Substitutions in a minibinder against a Streptomyces nuclear transport factor 2 family protein

The starting design was a helical minibinder of 84 residues that lay with its second helix across a nuclear transport factor 2 family protein from Streptomyces. All structures and outcomes here were computed rather than measured, and real binding may differ.

Target sequence: MSGSSAAAPRSTASRSDAPRSVADSLRALIGMVGSGDFAPIREIYAEDVVVSHVFGVGEHTRWEGLDELVEHFDRAPLGRFSRTVRDLKVWSTDDPEVAIAEYTIEGHVHATGRTFTQPNVIVARGRRSDGRLVETHDYHHHGMFAVFFGALPEYVKELEAAAA

Starting binder sequence: SEAEEIGKRALAKAQIVHPYLPEDRQDYFLYLVDQALFALSKGDKKTLEYVRADLQELGQMVIDGTDDEEIREMAREILDAFLN

Backbone model:
């Protein structure tokens, strides 16, 4: 059950020693999604961050403030499926506070044995001074996620309720 | 812990009983049981409440859909693990 490598903790300087751009913070976030190691999550966001799942429906589409967001990550069932991030591209924009990422998640759902592939986009705004993210718009294909977990009928009901 | 052991047994039972559901409900049932086990291990009452109704519905569907008493008892045990 302890399935991870027993890799030694990295002996690294704190993140305050290595200033981050907004793009750097976005890369770090997506790296955490792939690795499942969210220990440094508080270092990449501003205290008053807002995260929105732009195509999301229902109750869990927006998190305001770092504590609420960290609680979301703590409760997410991220250990119940394995993930690999591939084809990561991060672009700067003409607004130095804004970066955009495209990436693909390849996943394996442990309980059902199913695999999935899900492309994603995140548009992130952050502070130039330290790269901490103040707002992200996360574009995920929630319907395909519902298919992969067998919850499509439930998702359809949520969509219909939201469109009413 | 005792809760984790009960939950692990429930997941193992779900692997046995889920084929008694319609094909398009089988993966969702496994997902719900796994989510309930995870939520229980984290003390996440909110997630347990979220999955409760669907878990009860699908577990009852197994019970109502077969005359096999061993399968029915397994389904009841799964529900007892997470809904009591």
């Amino acid at each position: 059950m302890s399935g991870s490598s027993a890799a030694a903790p990295r002996s690294t300087a704190s993140r305050s020693d290595a200033p981050r751009s907004v793009a750097d913070s976005l890369r770090a976030l997506i790296g955490m999604v792939g690795s499942g190691d969210f220990a440094p999550i508080r270092e990449i966001y501003a205290e008053d961050v807002v995260v929105s799942h732009v195509f999301g429906v229902g109750e869990h589409t927006r998190w305001e403030g770092l504590d609420e967001l960290v609680e979301h990550f703590d409760r997410a069932p991220l250990g119940r499926f394995s993930r690999t991030v591939r084809d990561l591209k991060v672009w700067s924009t003409d607004d130095p506070e804004v970066a955009i990422a495209e990436y693909t998640i390849e996943g394996h759902v442990h309980a059902t044995g199913r695999t999935f592939t899900q492309p994603n986009v995140i548009v992130a705004r952050g502070r130039r001074s330290d790269g901490r993210l103040v707002e992200t718009h996360d574009y995920h294909h929630h319907g395909m996620f519902a298919v992969f977990f067998g919850a499509l009928p439930e998702y359809v009901k949520e969509l219909e309720a939201a469109a009413a | 812990s005792e809760a984790e052991e009960i939950g692990k047994r429930a997941l193992a039972k779900a692997q046995i009983v889920h084929p008694y559901l319609p094909e398009d409900r089988q993966d969702y049932f496994l997902y719900l049981v796994d989510q309930a086990l995870f939520a229980l291990s984290k003390g996440d009452k909110k997630t347990l409440e979220y999955v409760r109704a669907d878990l009860q519905e699908l577990g009852q569907m197994v019970i109502d859909g077969t005359d096999d008493e061993e399968i029915r008892e397994m389904a009841r045990e799964i529900l007892d693990a997470f809904l009591n």

Along that second helix, D27 and D34 formed salt bridges with the target's R114 and R80, while L30 rested on target T112. Binder Y28 lay against target G150, A151 and E154, binder Y31 against target F149, and binder F38 against target R75, A76, P77 and R80. At the edges, the binder's R25 and D44 paired with the target's E154 and R75. Q15, in the binder's first helix, hydrogen bonded to the backbone of target A111. In its third helix, Y50 hydrogen bonded to target E158, and D54 sat near the like charge of target E154. This design was the initial reference, to be replaced whenever a variant outranked it.

The first round tested D34L, and the predicted verdict was a badly impaired binder. The aspartate had paired with target R80 and leaned on A111; with leucine, the binder could not be placed reliably. Losing the charge partner of R80 was the likely cause.

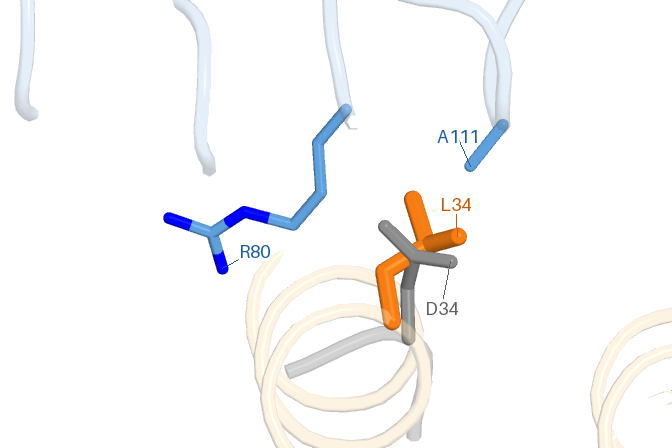
D34L beside target R80 and A111, with the old side chain gray, the new one orange and target residues blue. The close-ups each come from a single predicted structure, whose polar contacts are dashed; the text counts only contacts that most of the models share.

Round two examined L37Y, in the second helix, and modelled binding was enhanced. The leucine had only grazed target R80, and the tyrosine held no lasting contact, so the site itself offered no explanation. Elsewhere, binder Y28 moved from target G150 and A151 to P153, binder Y31 took its place, and binder R25 let go of target E154. This variant became the reference.

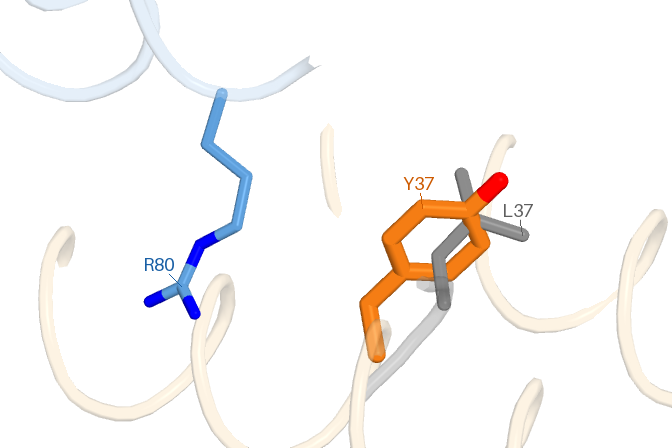
L37Y with target R80.

In round three, the model estimated that Q35D diminished binding. This second-helix glutamine had scarcely reached target R80, whereas the aspartate formed a salt bridge with it. However, the pose shifted, and binder R25, Y28 and Y31 reversed the moves seen with L37Y. That rearrangement may have cost more than the new pair supplied.

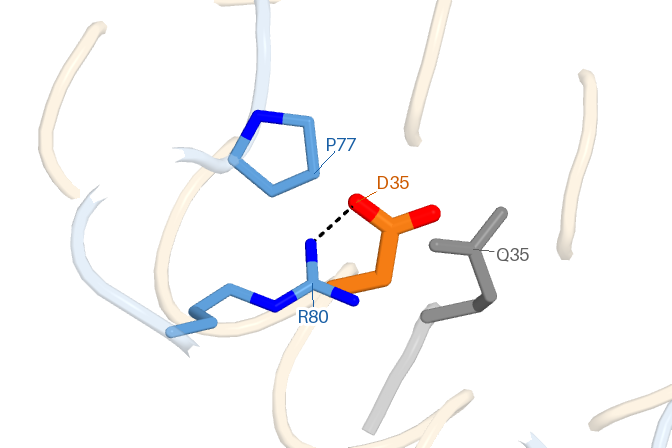
Q35D with target P77 and R80.

D44T, applied to the reference in round four, yielded a looser predicted binder. From the loop after the second helix, the aspartate had paired with target R75, but the neutral threonine found no stable partner. The pose shifted and the two tyrosines at binder positions 28 and 31 slipped back again, suggesting that this bridge helped to orient the binder.

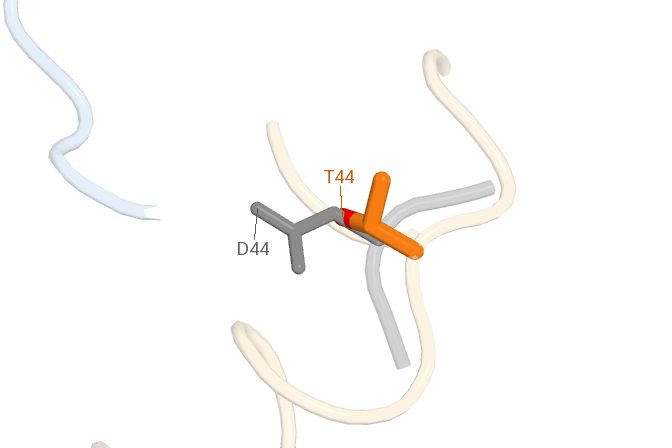
D44T, with the old binder laid onto the new pose and no target residue near enough to draw.

For L30Y, in round five, the computed verdict was severe impairment. In the reference, the leucine sat against A111 in a target loop, and with tyrosine no dependable arrangement of the complex emerged. The ring was probably too large for that close approach.

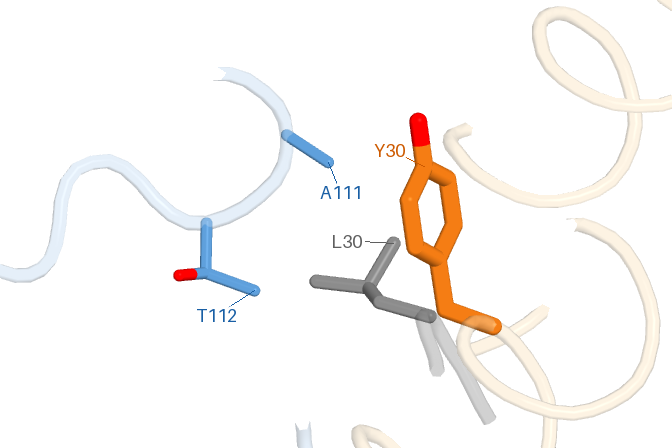
L30Y with target A111 and T112.

Round six looked at Q35E, and predicted binding fell sharply. A residue that had merely brushed target R80 gave way to one that left the binder's placement uncertain. An acid beside an arginine would ordinarily seem favorable, and the contacts did not account for the loss.

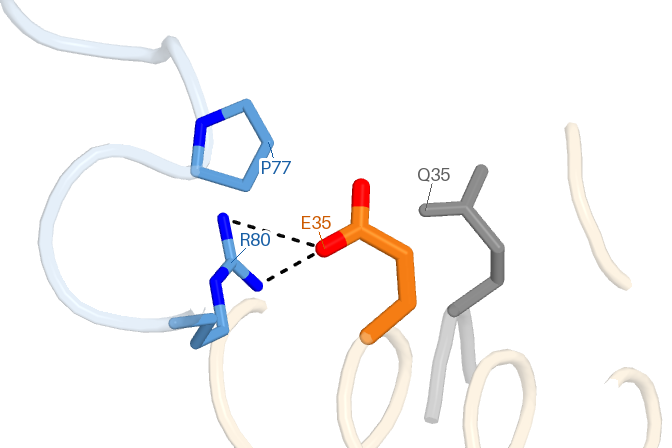
Q35E with target P77 and R80.

Round seven combined V17A, Q35E and Q56L, which the model estimated to weaken binding greatly. Binder positions 17 and 56, in the first and third helices, had no regular contact before or after. The glutamate did pair with target R80 this time, but the pose shifted, separating binder L30 from target A111 and binder Y28 from target P153. Given its effect alone, Q35E was the leading suspect.

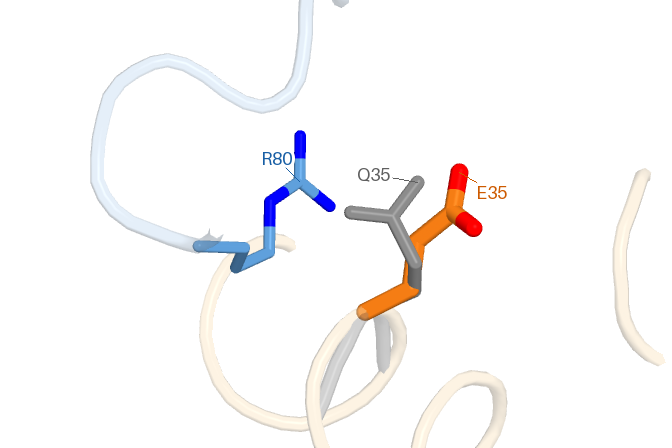
Q35E with target R80, the old binder laid onto the new pose.

D27E, introduced in round eight, gave a binder expected to hold less tightly. The glutamate kept both the packing on target T112 and the salt bridge with R114. Yet binder L30 lost target A111, and binder Y28 returned from target P153 to G150 and A151. Perhaps the extra methylene preserved the charge pair only by nudging its neighbors.

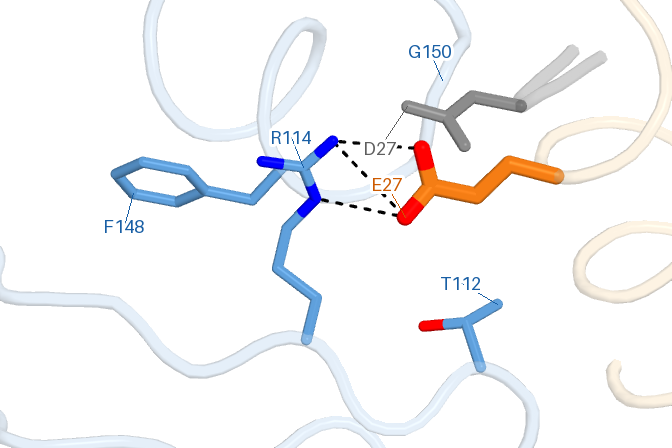
D27E with target T112, R114, F148 and G150.

Round nine brought together D27Y, Y31W and D44E, and the predicted verdict was a poorer binder. The new tyrosine lay on target T112 and R114 but could form no salt bridge. Binder Y31 had touched target F149, G150, A151 and E154, hydrogen bonding to the last; the tryptophan kept F149 but otherwise turned to target P77, R80 and V109. The glutamate retained the pairing with target R75. Either lost polar contact could have mattered, but the effects could not be separated.

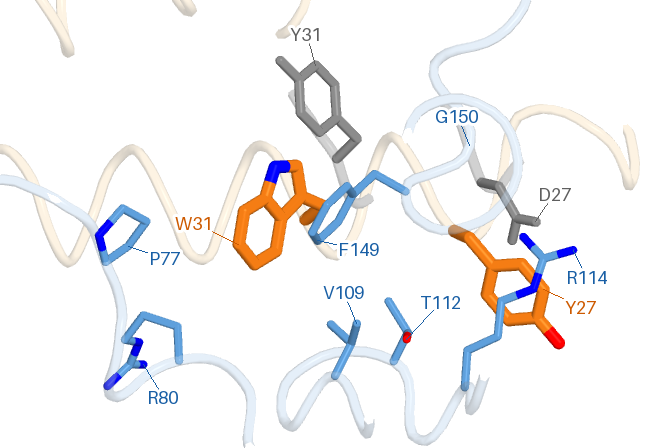
Y31W and D27Y with target P77, R80, V109, T112, R114, F149 and G150.

In round ten Y50R was examined, and it enhanced computed binding. In the reference, the tyrosine had simply rested against target E154. Arginine kept that packing and added a salt bridge, plausibly a good match for an acid that binder R25 no longer engaged. The reference now carried L37Y and Y50R.

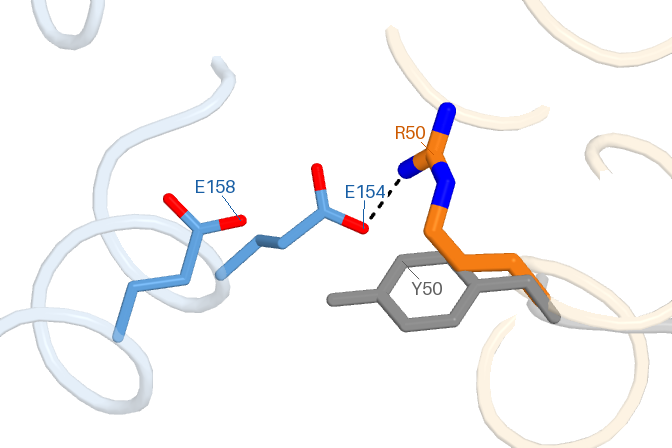
Y50R with target E154 and E158.

Round eleven tried Q35D on this new reference, and the model estimated a large drop in binding. The glutamine had made no persistent contact, and the aspartate again bridged to target R80. As before, binder Y28 left target P153 and displaced binder Y31 from target G150 and A151, a change that may have outweighed the bridge.

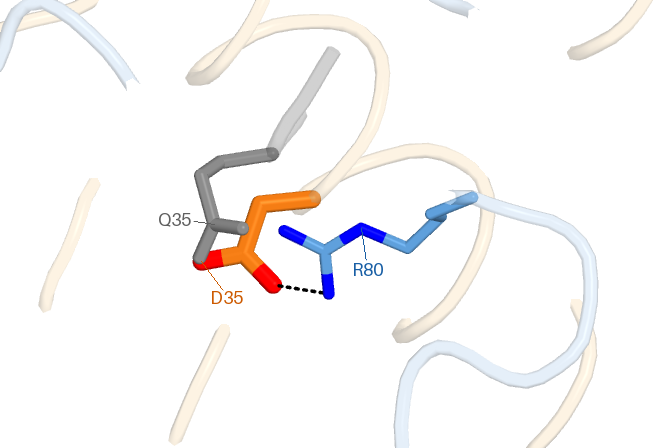
Q35D with target R80.

D34R, applied in round twelve, yielded a far looser predicted binder. In place of the aspartate's contacts with target R80 and A111, there was no trustworthy pose. Facing arginines should repel, though the similar result with leucine suggested that removing the acid was damaging enough.

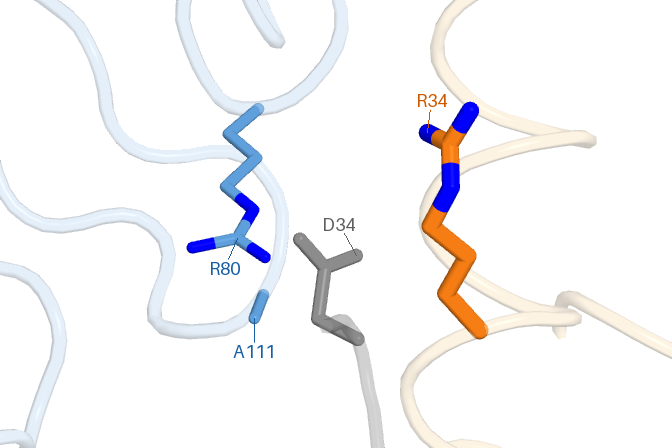
D34R with target R80 and A111.

For V17A alone, in round thirteen, the modelled verdict was an equivalent binder. Neither side chain engaged the target consistently, and the loss of packing between binder Y28 and target E154 had little apparent cost. The reference kept its valine.

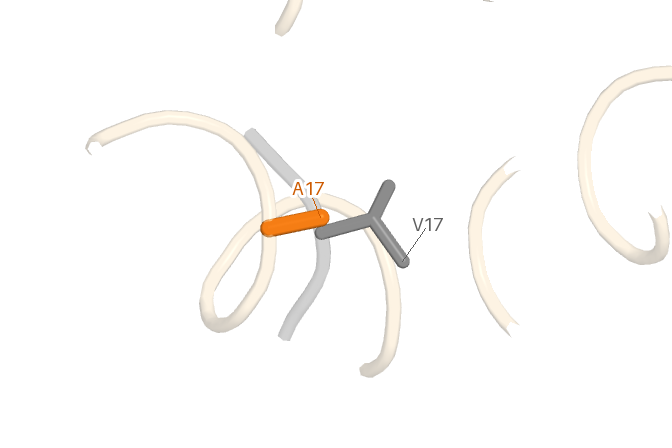
V17A, with no target residue near enough to draw.

Round fourteen examined Q35D, Y37G and V51H together, and predicted binding was enhanced. Binder Y37 had by now settled against target R80; glycine gave up that contact, while the new aspartate paired with the same arginine. In the third helix, the histidine just reached target E154, where valine had had no steady partner. Binder L11 gained packing on target A111, and binder Q15 a hydrogen bond to the backbone of target H110, although binder Y28 and Y31 lost target E154 and F149, respectively. Removing the ring may have let the aspartate meet R80 more comfortably, but no variant isolated that effect. All three substitutions entered the reference.

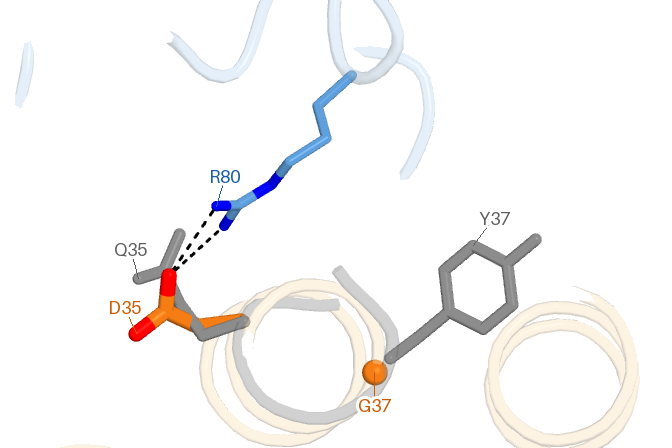
Q35D and Y37G with target R80.

In round fifteen, the model estimated that Y31F left binding about the same. Phenylalanine preserved the packing on target G150, A151 and E154 without the hydrogen bond to E154, implying that the hydroxyl contributed little. The tyrosine stayed.

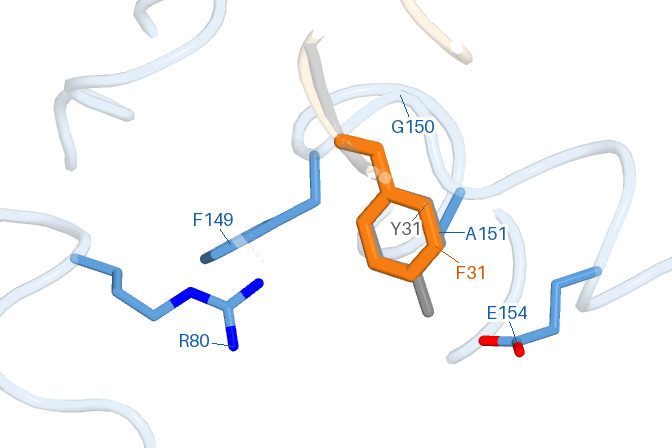
Y31F with target R80, F149, G150, A151 and E154.

Q56V, applied in round sixteen, yielded a binder predicted to be on a par with the reference. Neither residue maintained contact with the target, which probably explained the indifference, and the substitution was not kept.

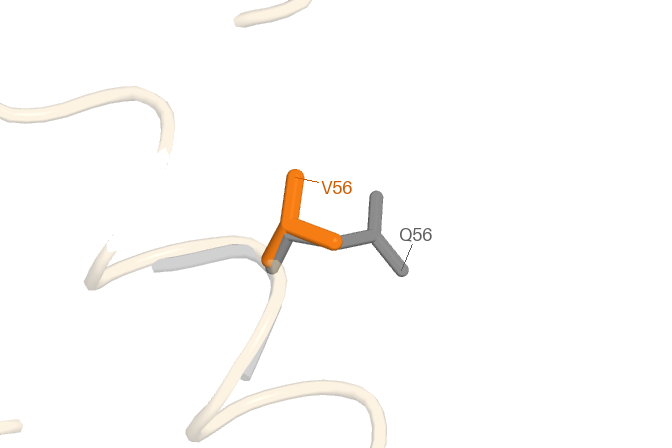
Q56V, with no target residue near enough to draw.

The best design overall came from round fourteen and differed from the start by Q35D, L37G, Y50R and V51H. Its predicted binding was far better than the starting design's, and its interface was modelled with confidence.

Final binder sequence: SEAEEIGKRALAKAQIVHPYLPEDRQDYFLYLVDDAGFALSKGDKKTLERHRADLQELGQMVIDGTDDEEIREMAREILDAFLN

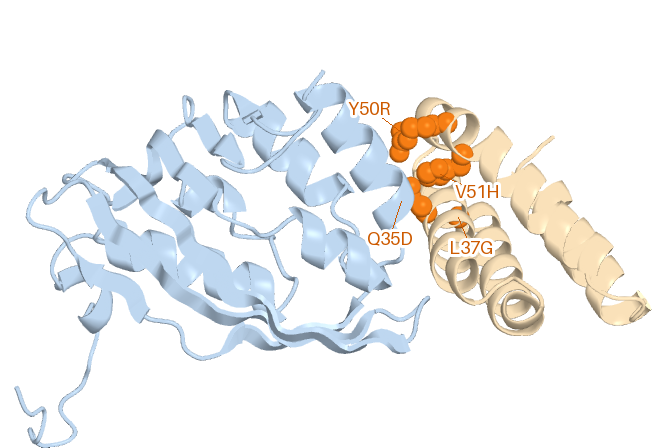
The whole final complex, with the target pale blue, the binder pale orange and side chains that differ from the start as orange spheres.

Taken together, the predictions favored a second helix that offered short acids to the target's arginines: D34 for R80 above all, and D27 for R114. Around these they favored a leucine at binder position 30 against target A111 and T112, and tyrosine or phenylalanine at 31 against target G150, A151 and E154. In the third helix, they preferred arginine to tyrosine at 50, opposite target E154. Other final contacts were never tested by substitution: binder L11 and Q15 on the target loop around A111, binder Y28 on target P153, binder F38 on target R75, P77 and R80, and binder K42, K46 and D54 with the target's D74 backbone, E59 and K157, respectively.

The predictions disfavored leucine or arginine at binder position 34, a bulky ring at 30 and the longer glutamate at 27 or 35. They also disfavored threonine for the aspartate at 44, although its bridge to target R75 was not among the final contacts. Aspartate at 35 was favored only in the company of glycine at 37 and histidine at 51, so an extra salt bridge to target R80 was not enough by itself to improve predicted binding.